# Reading a nanobody interface on a LAGLIDADG homing endonuclease

The target, a bacterial LAGLIDADG homing endonuclease domain-containing protein: MQINKYLSWTYYMVDDVELDPLKVGKWMLFFNFNDQRTFFDKICEDVVIKKILQQTKCSSRPNPQGQGVAIFYLHIDDKHTHKKIIKYFIENNLIKKTKAGKFYNLSFKLDDQTRAGEYGDDFKAQLKLEEIINLSTGEFLI

The starting nanobody (VHH): EVQLVESGGGVVQPGGSLRLSCVASRIILENYNMAWYRQTPGNQRDWLATILTSGTAFYADSVKGRFTVSRDNAKNTVYLQMNSLRPEDTALYYCRDVEYAYWGQGTLVTVSS

Computed backbone of the complex, before any changes:
């Protein structure tokens, strides 16, 4: 496993990353940088150590609102790996809930779309958490 | 209000052991990721260990192999077992829930001959 530290990001990667740029996307978990940076760095590392994902990264500095983000990379069409990472999130209480007690409906974003900036009104996020779990119960639909 | 109460600190000789306890009021610790920190005068609080709700534990390099974090859900308690203590482990030790930005009063550990 490799750890690469940069000014804005720390990357956690397996030795031989095999992610297709046309298929790779990300789940994102936002956090309070001052309070939780060390915690989310360890989460990003653990996910790679456990071989759930090939690559993650975590903010090394906050945005102007004091937030950081942990980024979890995988192929959009890899249902098995989506199930593994979402199970990890649920088991470790990493997904915020609404006031009604439902899991927040996270969006999986394709990396190519993020770079291209081509989000139109008709273009939905390719995958949302509600497609993987029941947001009220946490039970897997896939 | 959630309150975290640390206990189990004391004076020990180098090479000794202590077990710290962290008890929370008004929440069930089983549902929370919990962490231990320590602080010496004039310095920032240093992260030591985290235990996830799944039971997975993370450690700072400075304490890995000497400290063990654990939980007893029946007692609503998180522990830090500290072995092979060194004088540089002398500090005020705190626990906290990772989702809350507050600190307890801490428990003092002094390691001296």
């Amino acid at each position: 496993m490799q750890i690469n530290k940069y000014l804005s990001w720390t990357y956690y990667m397996v030795d031989d990353v095999e992610l297709d740029p046309l298929k790779v996307g990300k789940w994102m978990l936002f956090f309070n940088f001052n309070d939780q940076r060390t915690f989310f760095d360890k989460i990003c590392e653990d996910v790679v150590i456990k071989k759930i994902l090939q690559q993650t990264k975590c903010s090394s500095r906050p945005n102007p609102q004091g937030q950081g983000v942990a980024i979890f990379y995988l192929h959009i069409d890899d249902k098995h790996t989506h199930k593994k990472i979402i199970k990890y999130f649920i088991e470790n209480n990493l997904i915020k809930k609404t006031k009604a007690g439902k899991f927040y409906n996270l969006s999986f974003k394709l990396d190519d779309q993020t770079r291209a900036g081509e989000y139109g009104d008709d273009f939905k996020a390719q995958l949302k958490l509600e497609e993987i779990i029941n947001l009220s119960t946490g039970e897997f639909l896939i | 209000e959630v309150q975290l109460v640390e206990s189990g600190g004391g004076v020990v000789q180098p090479g000794g052991s202590l077990r710290l306890s962290c008890v929370a009021s008004r929440i069930i610790l089983e549902n929370y990721n919990m962490a231990w920190y320590r602080q010496t005068p004039g310095n920032q609080r240093d992260w030591l260990a985290t235990i996830l709700t799944s039971g997975t534990a993370f450690y700072a390099d400075s304490v890995k192999g000497r400290f063990t974090v654990s939980r007893d859900n029946a007692k609503n308690t998180v522990y830090l077992q500290m072995n092979s203590l060194r004088p540089e482990d002398t500090a005020l030790y705190y626990c906290r829930d990772v989702e809350y930005a507050y600190w307890g009063q801490g428990t003092l550990v002094t390691v001296s001959s």

The site was mostly helical, comprising one stretch from target Asp35 to Lys50, another around Glu91 and Asn92, and the loop residue Asn93. Target Phe39 lay among binder Asn33, Thr50, Leu52 and Val98, while CDR1 and CDR2 hydrogen-bonded to the edge around Asn92. Numbering is sequential along each chain and follows no antibody scheme.

All structures and effects below were computed, and none was confirmed by experiment. Each variant was built on, and compared with, the best design up to that point, called the reference.

## The binder loops along the Phe39 helix

The first variant was Ser54Thr + Phe58His + Arg96Tyr + Glu99Ile. In CDR2, Ser54 had hydrogen-bonded to target Asn92, and Phe58 had rested on Lys42, Ile43 and Asp46. In CDR3, Arg96 had grazed target Asp35, and Glu99 had grazed Gln36 and Asn93. This binder was predicted to grip the target far worse. It could not be placed reliably, so no single replacement could be blamed.

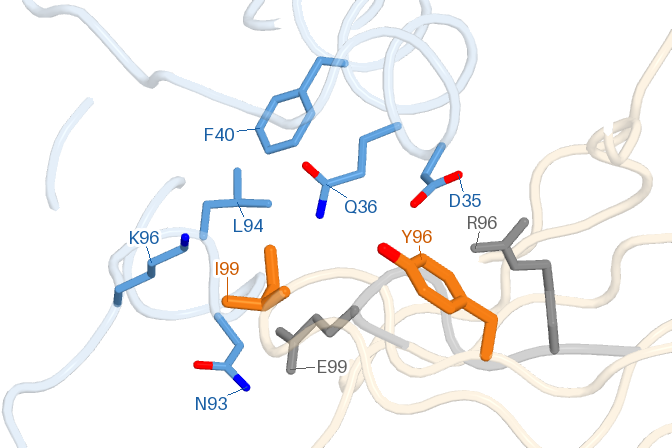
Glu99Ile and Arg96Tyr near target Asp35, Gln36 and Asn93, with old side chains in gray, new ones in orange and target residues in blue. Here and below, any dashes link polar atoms that lie close in one sampled model; a bond that most other predictions lack is treated as absent in the text.

Phe58Asn + Val98Thr changed the same ring along with CDR3 Val98, which had touched target Phe39 and hydrogen-bonded through its backbone to Gln36. Predicted binding suffered badly, and no dependable complex emerged. Both replacements made hydrophobic contact residues polar, which plausibly left the helix poorly covered.

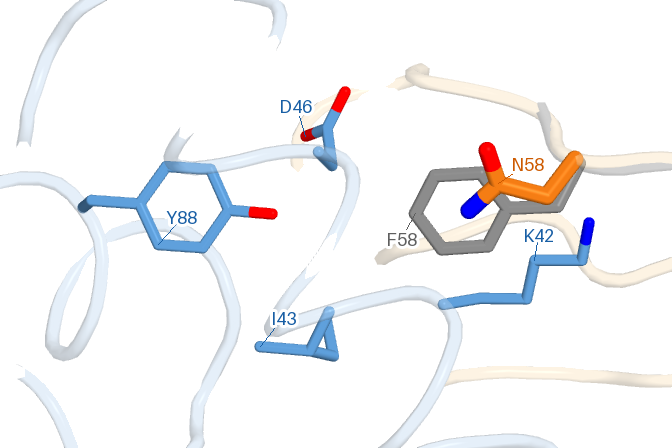
Phe58Asn, overlaid on the reference pose, beside target Lys42, Ile43 and Asp46.

Asn31Asp + Thr50Gly + Phe58Pro + Val98Ile involved all three CDRs. The Asn31 backbone had bonded to target Asn93, Thr50 and Val98 had touched Phe39, and Phe58 had covered the helix around Ile43. Computed affinity decreased sharply, with the binding mode unresolved. Glycine removes a side chain and proline constrains the backbone, so either might have disturbed CDR2.

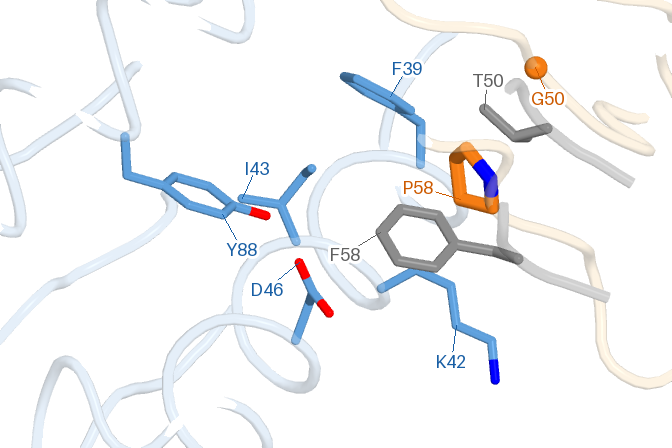
Phe58Pro and Thr50Gly opposite target Phe39, Lys42, Ile43 and Asp46.

Glu30Arg + Tyr100Asn replaced a CDR1 residue and a CDR3 residue, neither in consistent contact with the target. The predicted verdict was improvement, and this variant became the reference. Asn100 lay against target Asp35 and hydrogen-bonded to its backbone, while Arg30 found no lasting partner. The new contact was a plausible cause, although the charge reversal may also have contributed.

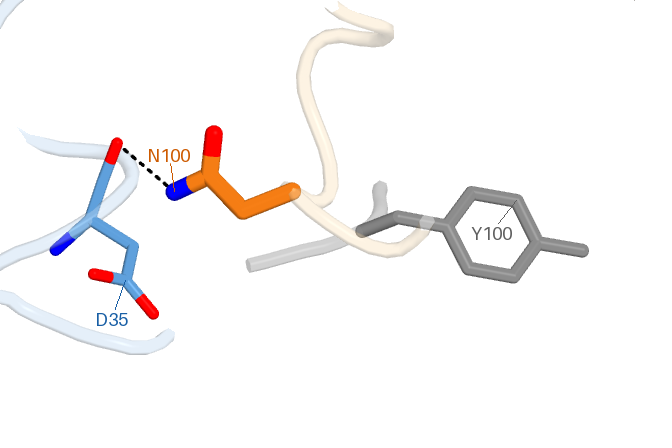
Tyr100Asn next to target Asp35.

## The edge from Glu91 to Asn93

In Thr53Pro + Phe58Leu, CDR2 Thr53 had hydrogen-bonded to the backbone of target Glu91, and Phe58 had lain across Lys42, Ile43 and Asp46. This binder was predicted to grip worse, so the reference stayed. Pro53 leaned on target Asn92, and Leu58 kept the ring's partners. In the framework, Tyr37 gained a bond to the target Asp35 backbone, Trp47 reached Phe39, and Asp61 formed a salt bridge with Lys42. Given those gains, the contacts did not readily explain the decline.

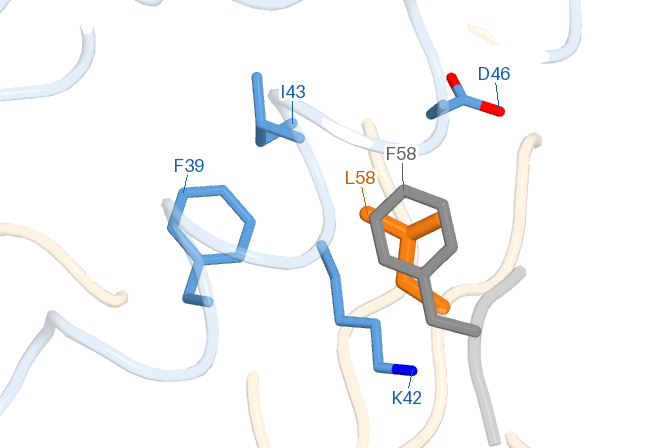
Phe58Leu among target Phe39, Lys42, Ile43 and Asp46.

Asn31Ser + Asn33His altered CDR1, where the Asn31 backbone had bonded to target Asn93, and Asn33 had touched Phe39 and bonded to the Asn92 backbone. Modelled binding suffered heavily, and the nanobody had no trustworthy placement. The bulkier histidine may have fitted poorly between Phe39 and that backbone.

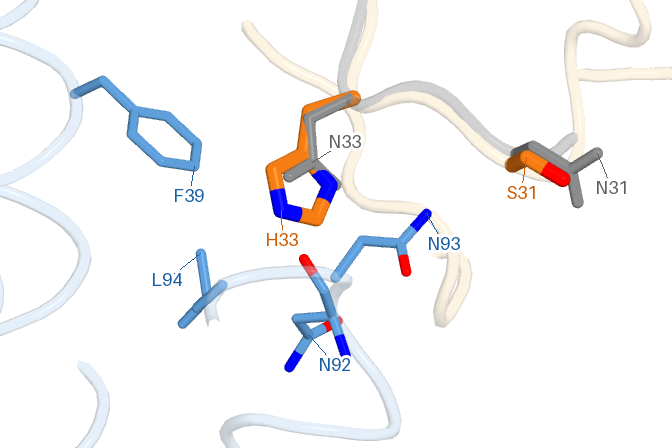
Asn33His and Asn31Ser, overlaid on the reference pose, near target Phe39, Asn92 and Asn93.

Thr53Pro + Glu99Asp changed the threonine bonded to target Glu91 and a glutamate that had only brushed Gln36. Predicted affinity increased, and both replacements were carried into a new reference. Pro53 again sat against target Asn92, Asp99 hydrogen-bonded to Asn93, and the binder's Val98 backbone recovered its bond to Gln36. Since Pro53 had also appeared in a losing pair, the shorter acid was the likelier contributor, perhaps because it held its carboxylate at a suitable distance from Asn93.

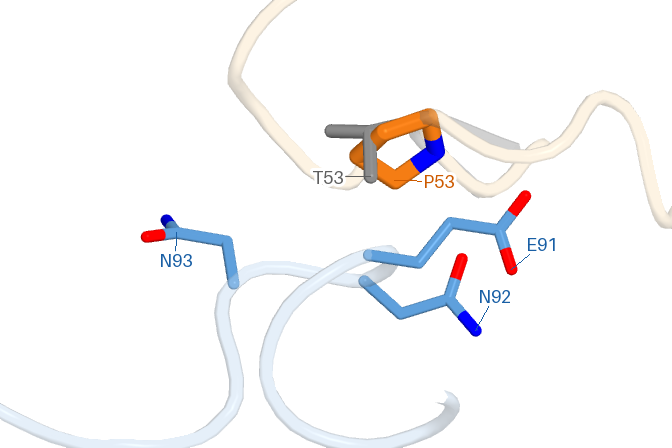
Thr53Pro beside target Glu91, Asn92 and Asn93.

## The hydrophobic patch at Phe39 and Ile43

Next came Ile28Leu + Phe58Leu + Val98Met + Ala101Gly. Ile28 in CDR1 and Ala101 in CDR3 had made no persistent contact. Phe58 had covered target Lys42, Ile43 and Asp46, while Val98 had touched Phe39 and bonded to Gln36. The computed verdict was improvement, making this the reference.

Leu58 kept the same partners, and Met98 lay against target Phe39 without the Gln36 bond. Binder Trp47 reached Phe39, Asp61 paired with Lys42, and Asp99 settled against Asn93, while binder Asn33 and Ser54 lost contact with Phe39 and Glu91, respectively. Flexible methionine may have fitted the aromatic ring well, but its effect was not isolated. Leu58 had now accompanied both a loss and a gain.

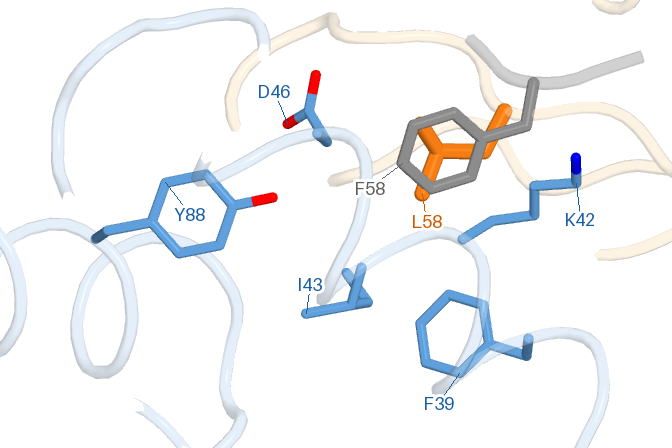
Phe58Leu facing target Phe39, Lys42, Ile43, Asp46 and Tyr88.

In Tyr32Asn + Leu52Met + Ser54Gly + Arg96Tyr, CDR1 Tyr32 had skimmed target Asn93, and Leu52 had spanned Phe39, Ile43 and Asn92. Ser54 had bonded to Asn92 through both backbone and side chain, and Arg96 had by now formed a salt bridge with Asp35. This binder was predicted to grip far worse. Asn32 still skimmed Asn93, but Met52 missed Ile43, Gly54 kept only the backbone bond, and Tyr96 had no stable partner. Any of these losses could have mattered.

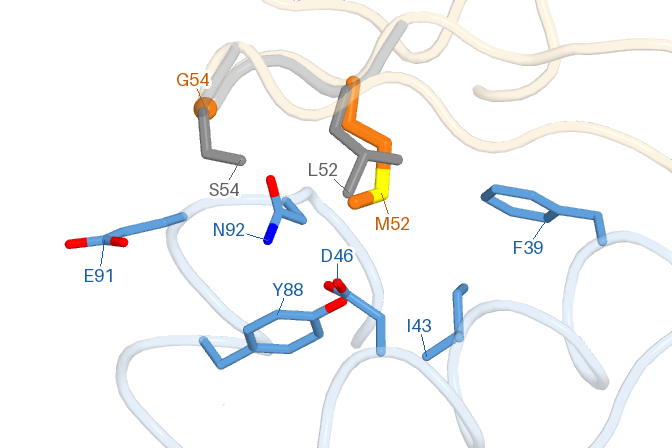
Leu52Met and Ser54Gly near target Phe39, Ile43 and Asn92.

Tyr32Leu + Met98Val changed the residue skimming target Asn93 and the methionine lying against Phe39. Predicted binding suffered greatly. Leu32 kept the marginal contact, but Val98 no longer engaged the target, and binder Trp47 also lost Phe39. This suggested that covering Phe39 mattered. Valine had reached that ring in earlier designs, so the need for a longer side chain may have depended on the surrounding replacements.

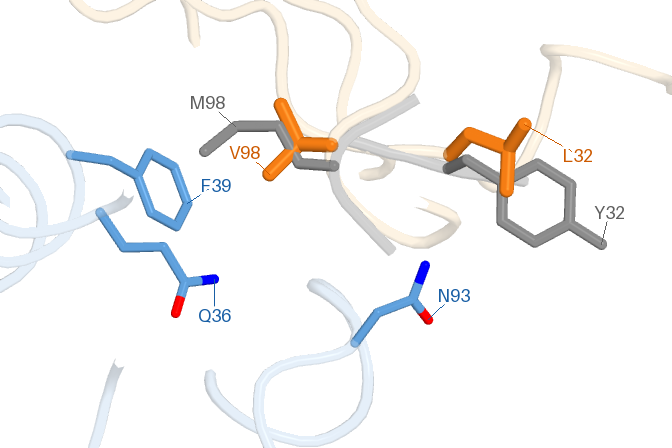
Met98Val and Tyr32Leu with target Gln36, Phe39 and Asn93.

Asn31Ser + Leu52Thr replaced the residue whose backbone bonded to target Asn93 and the leucine spanning Phe39, Ile43 and Asn92. Expected affinity decreased steeply. Ser31 preserved its backbone bond. Thr52 touched and hydrogen-bonded to Asn92 but reached neither Phe39 nor Ile43, and binder Ser54 lost its backbone bond to Asn92. A small polar side chain was apparently a poor substitute for leucine's hydrophobic reach.

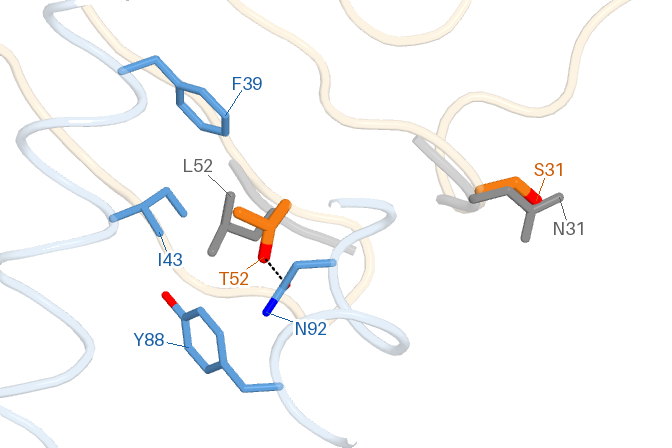
Leu52Thr and Asn31Ser with target Phe39, Ile43, Tyr88 and Asn92.

## Between Phe39 and Asn92

In Asn33Lys + Pro53Ala, both old residues had engaged target Asn92, Asn33 by bonding to its backbone and Pro53 by resting against it. The predicted verdict was severe impairment. Lys33 instead touched target Phe39 and Leu94 and bonded to the Asn93 backbone, while Ala53 lost steady contact. The new interactions seemingly did not compensate for loosening the hold on Asn92.

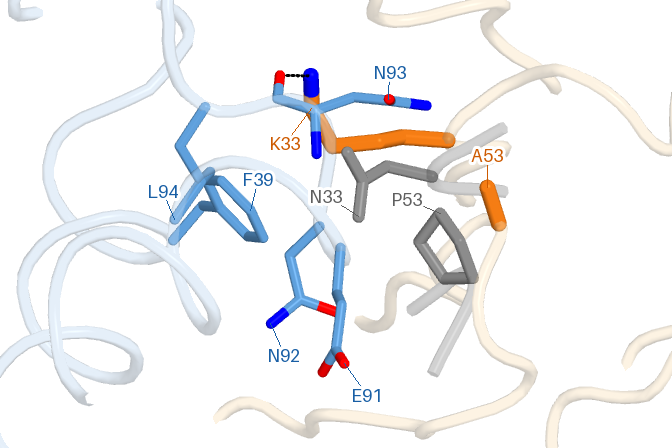
Asn33Lys and Pro53Ala near target Phe39, Asn92, Asn93 and Leu94.

Thr50Arg + Pro53Gln changed CDR2 residues that had touched target Phe39 and Asn92, respectively. The modelled grip was far worse, and the docking was too uncertain to interpret. A long, charged arginine may have been hard to accommodate beside Phe39, though losing the proline could also have hurt.

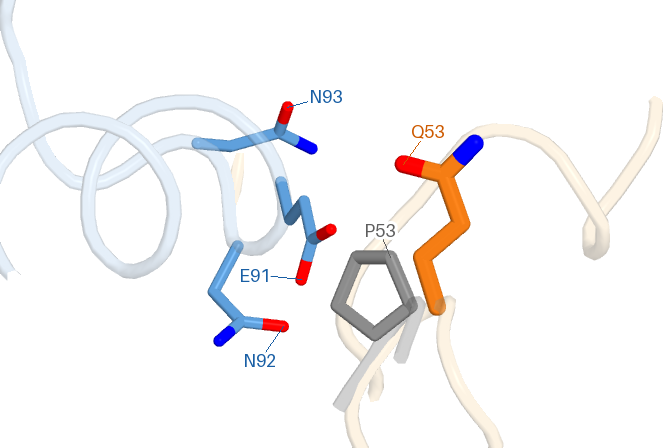
Pro53Gln, overlaid on the reference pose, beside target Glu91, Asn92 and Asn93.

## The flanks at Lys42 and Asn93

In Leu58Met + Asp99Gln, Leu58 had covered target Lys42, Ile43 and Asp46, and Asp99 had touched and hydrogen-bonded to Asn93. Computed binding suffered badly. Met58 kept the same partners, Gln99 stayed against Asn93 but bonded to its backbone, and framework Gln44 reached target Asn34. However, binder Leu52 lost Ile43, Pro53 lost Asn92, and Ser54 lost its backbone bond to Asn92. The replacements may have shifted the nanobody enough to loosen CDR2.

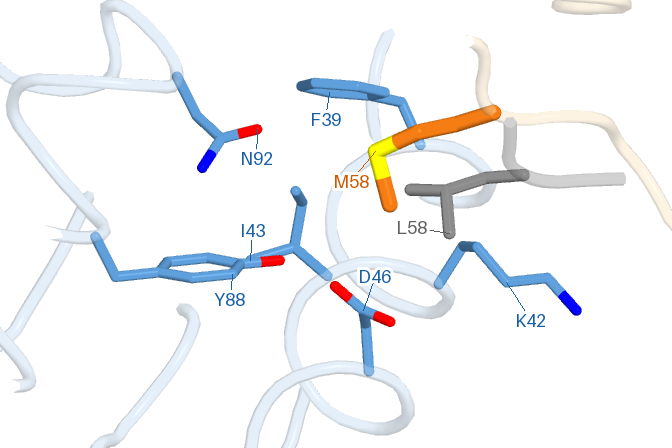
Leu58Met facing target Lys42, Ile43 and Asp46.

Leu52Pro + Pro53Ser + Tyr59Phe + Asp99Glu changed the leucine spanning target Phe39, Ile43 and Asn92, the proline on Asn92, a CDR2 tyrosine grazing Lys42, and the aspartate bonded to Asn93. Predicted affinity decreased greatly, with no reliable arrangement to inspect. Moving the proline could have reshaped CDR2, and glutamate may have been too long for the Asn93 bond.

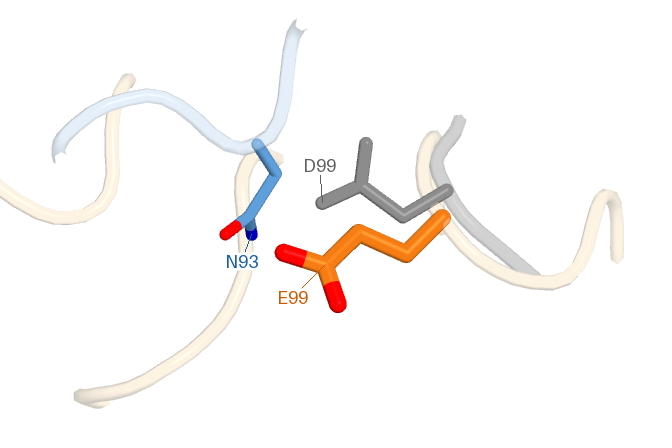
Asp99Glu, overlaid on the reference pose, next to target Asn93.

Leu52Arg + Leu58Ile + Tyr59Arg + Asp99Ser replaced both leucines touching target Ile43, the tyrosine near Lys42 and the partner of Asn93. The computed verdict was severe impairment, and the binding geometry remained uncertain. Positive charges beside the hydrophobic patch and Lys42 were plausible liabilities, although neither was tested alone.

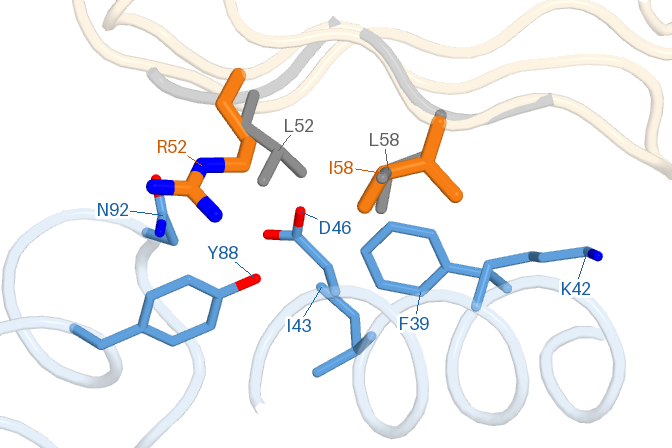
Leu58Ile and Leu52Arg, overlaid on the reference pose, near target Phe39, Lys42, Ile43 and Asn92.

## The interface as a whole

The best design carried Ile28Leu + Glu30Arg + Thr53Pro + Phe58Leu + Val98Met + Glu99Asp + Tyr100Asn + Ala101Gly. It was predicted to bind far better than the starting nanobody, and its interface was modelled with confidence. The earlier contact between binder Asn100 and target Asp35 no longer featured in it.

Its sequence: EVQLVESGGGVVQPGGSLRLSCVASRILLRNYNMAWYRQTPGNQRDWLATILPSGTALYADSVKGRFTVSRDNAKNTVYLQMNSLRPEDTALYYCRDMDNGYWGQGTLVTVSS

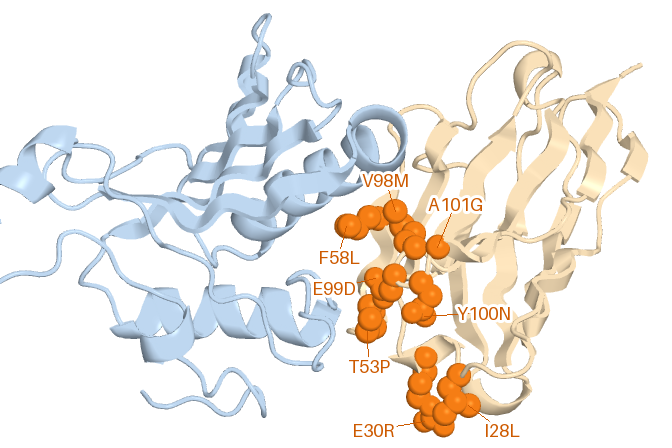
The final complex, with the target in pale blue, the binder in pale orange and side chains that differ from the start as orange spheres.

The predictions favored hydrophobic cover over target Phe39 and Ile43. Binder Leu52 spanned both, Met98, Thr50 and framework Trp47 surrounded Phe39, and a hydrophobic side chain at 58, leucine in the best design, lay along the helix.

Around that patch, they favored compact residues at target Asn92 and Asn93: hydrogen bonds from binder Asn33, Ser54, Asp99 and the backbone of residue 31, with Pro53 resting alongside. Binder Arg96 and Asp61 supplied complementary charges for target Asp35 and Lys42, while Tyr37 and Thr56 hydrogen-bonded to Asp35 and Lys50.

The predictions disfavored variants that replaced binder Leu52, Asn33, Thr50 or Ser54, put a polar residue or proline at 58, or gave up Pro53, Met98 or Asp99 once these were in place. Because every variant combined replacements, these preferences were better supported as a pattern than at any single position: keep Phe39 and Ile43 covered without disturbing the hydrogen bonds to Asn92 and Asn93.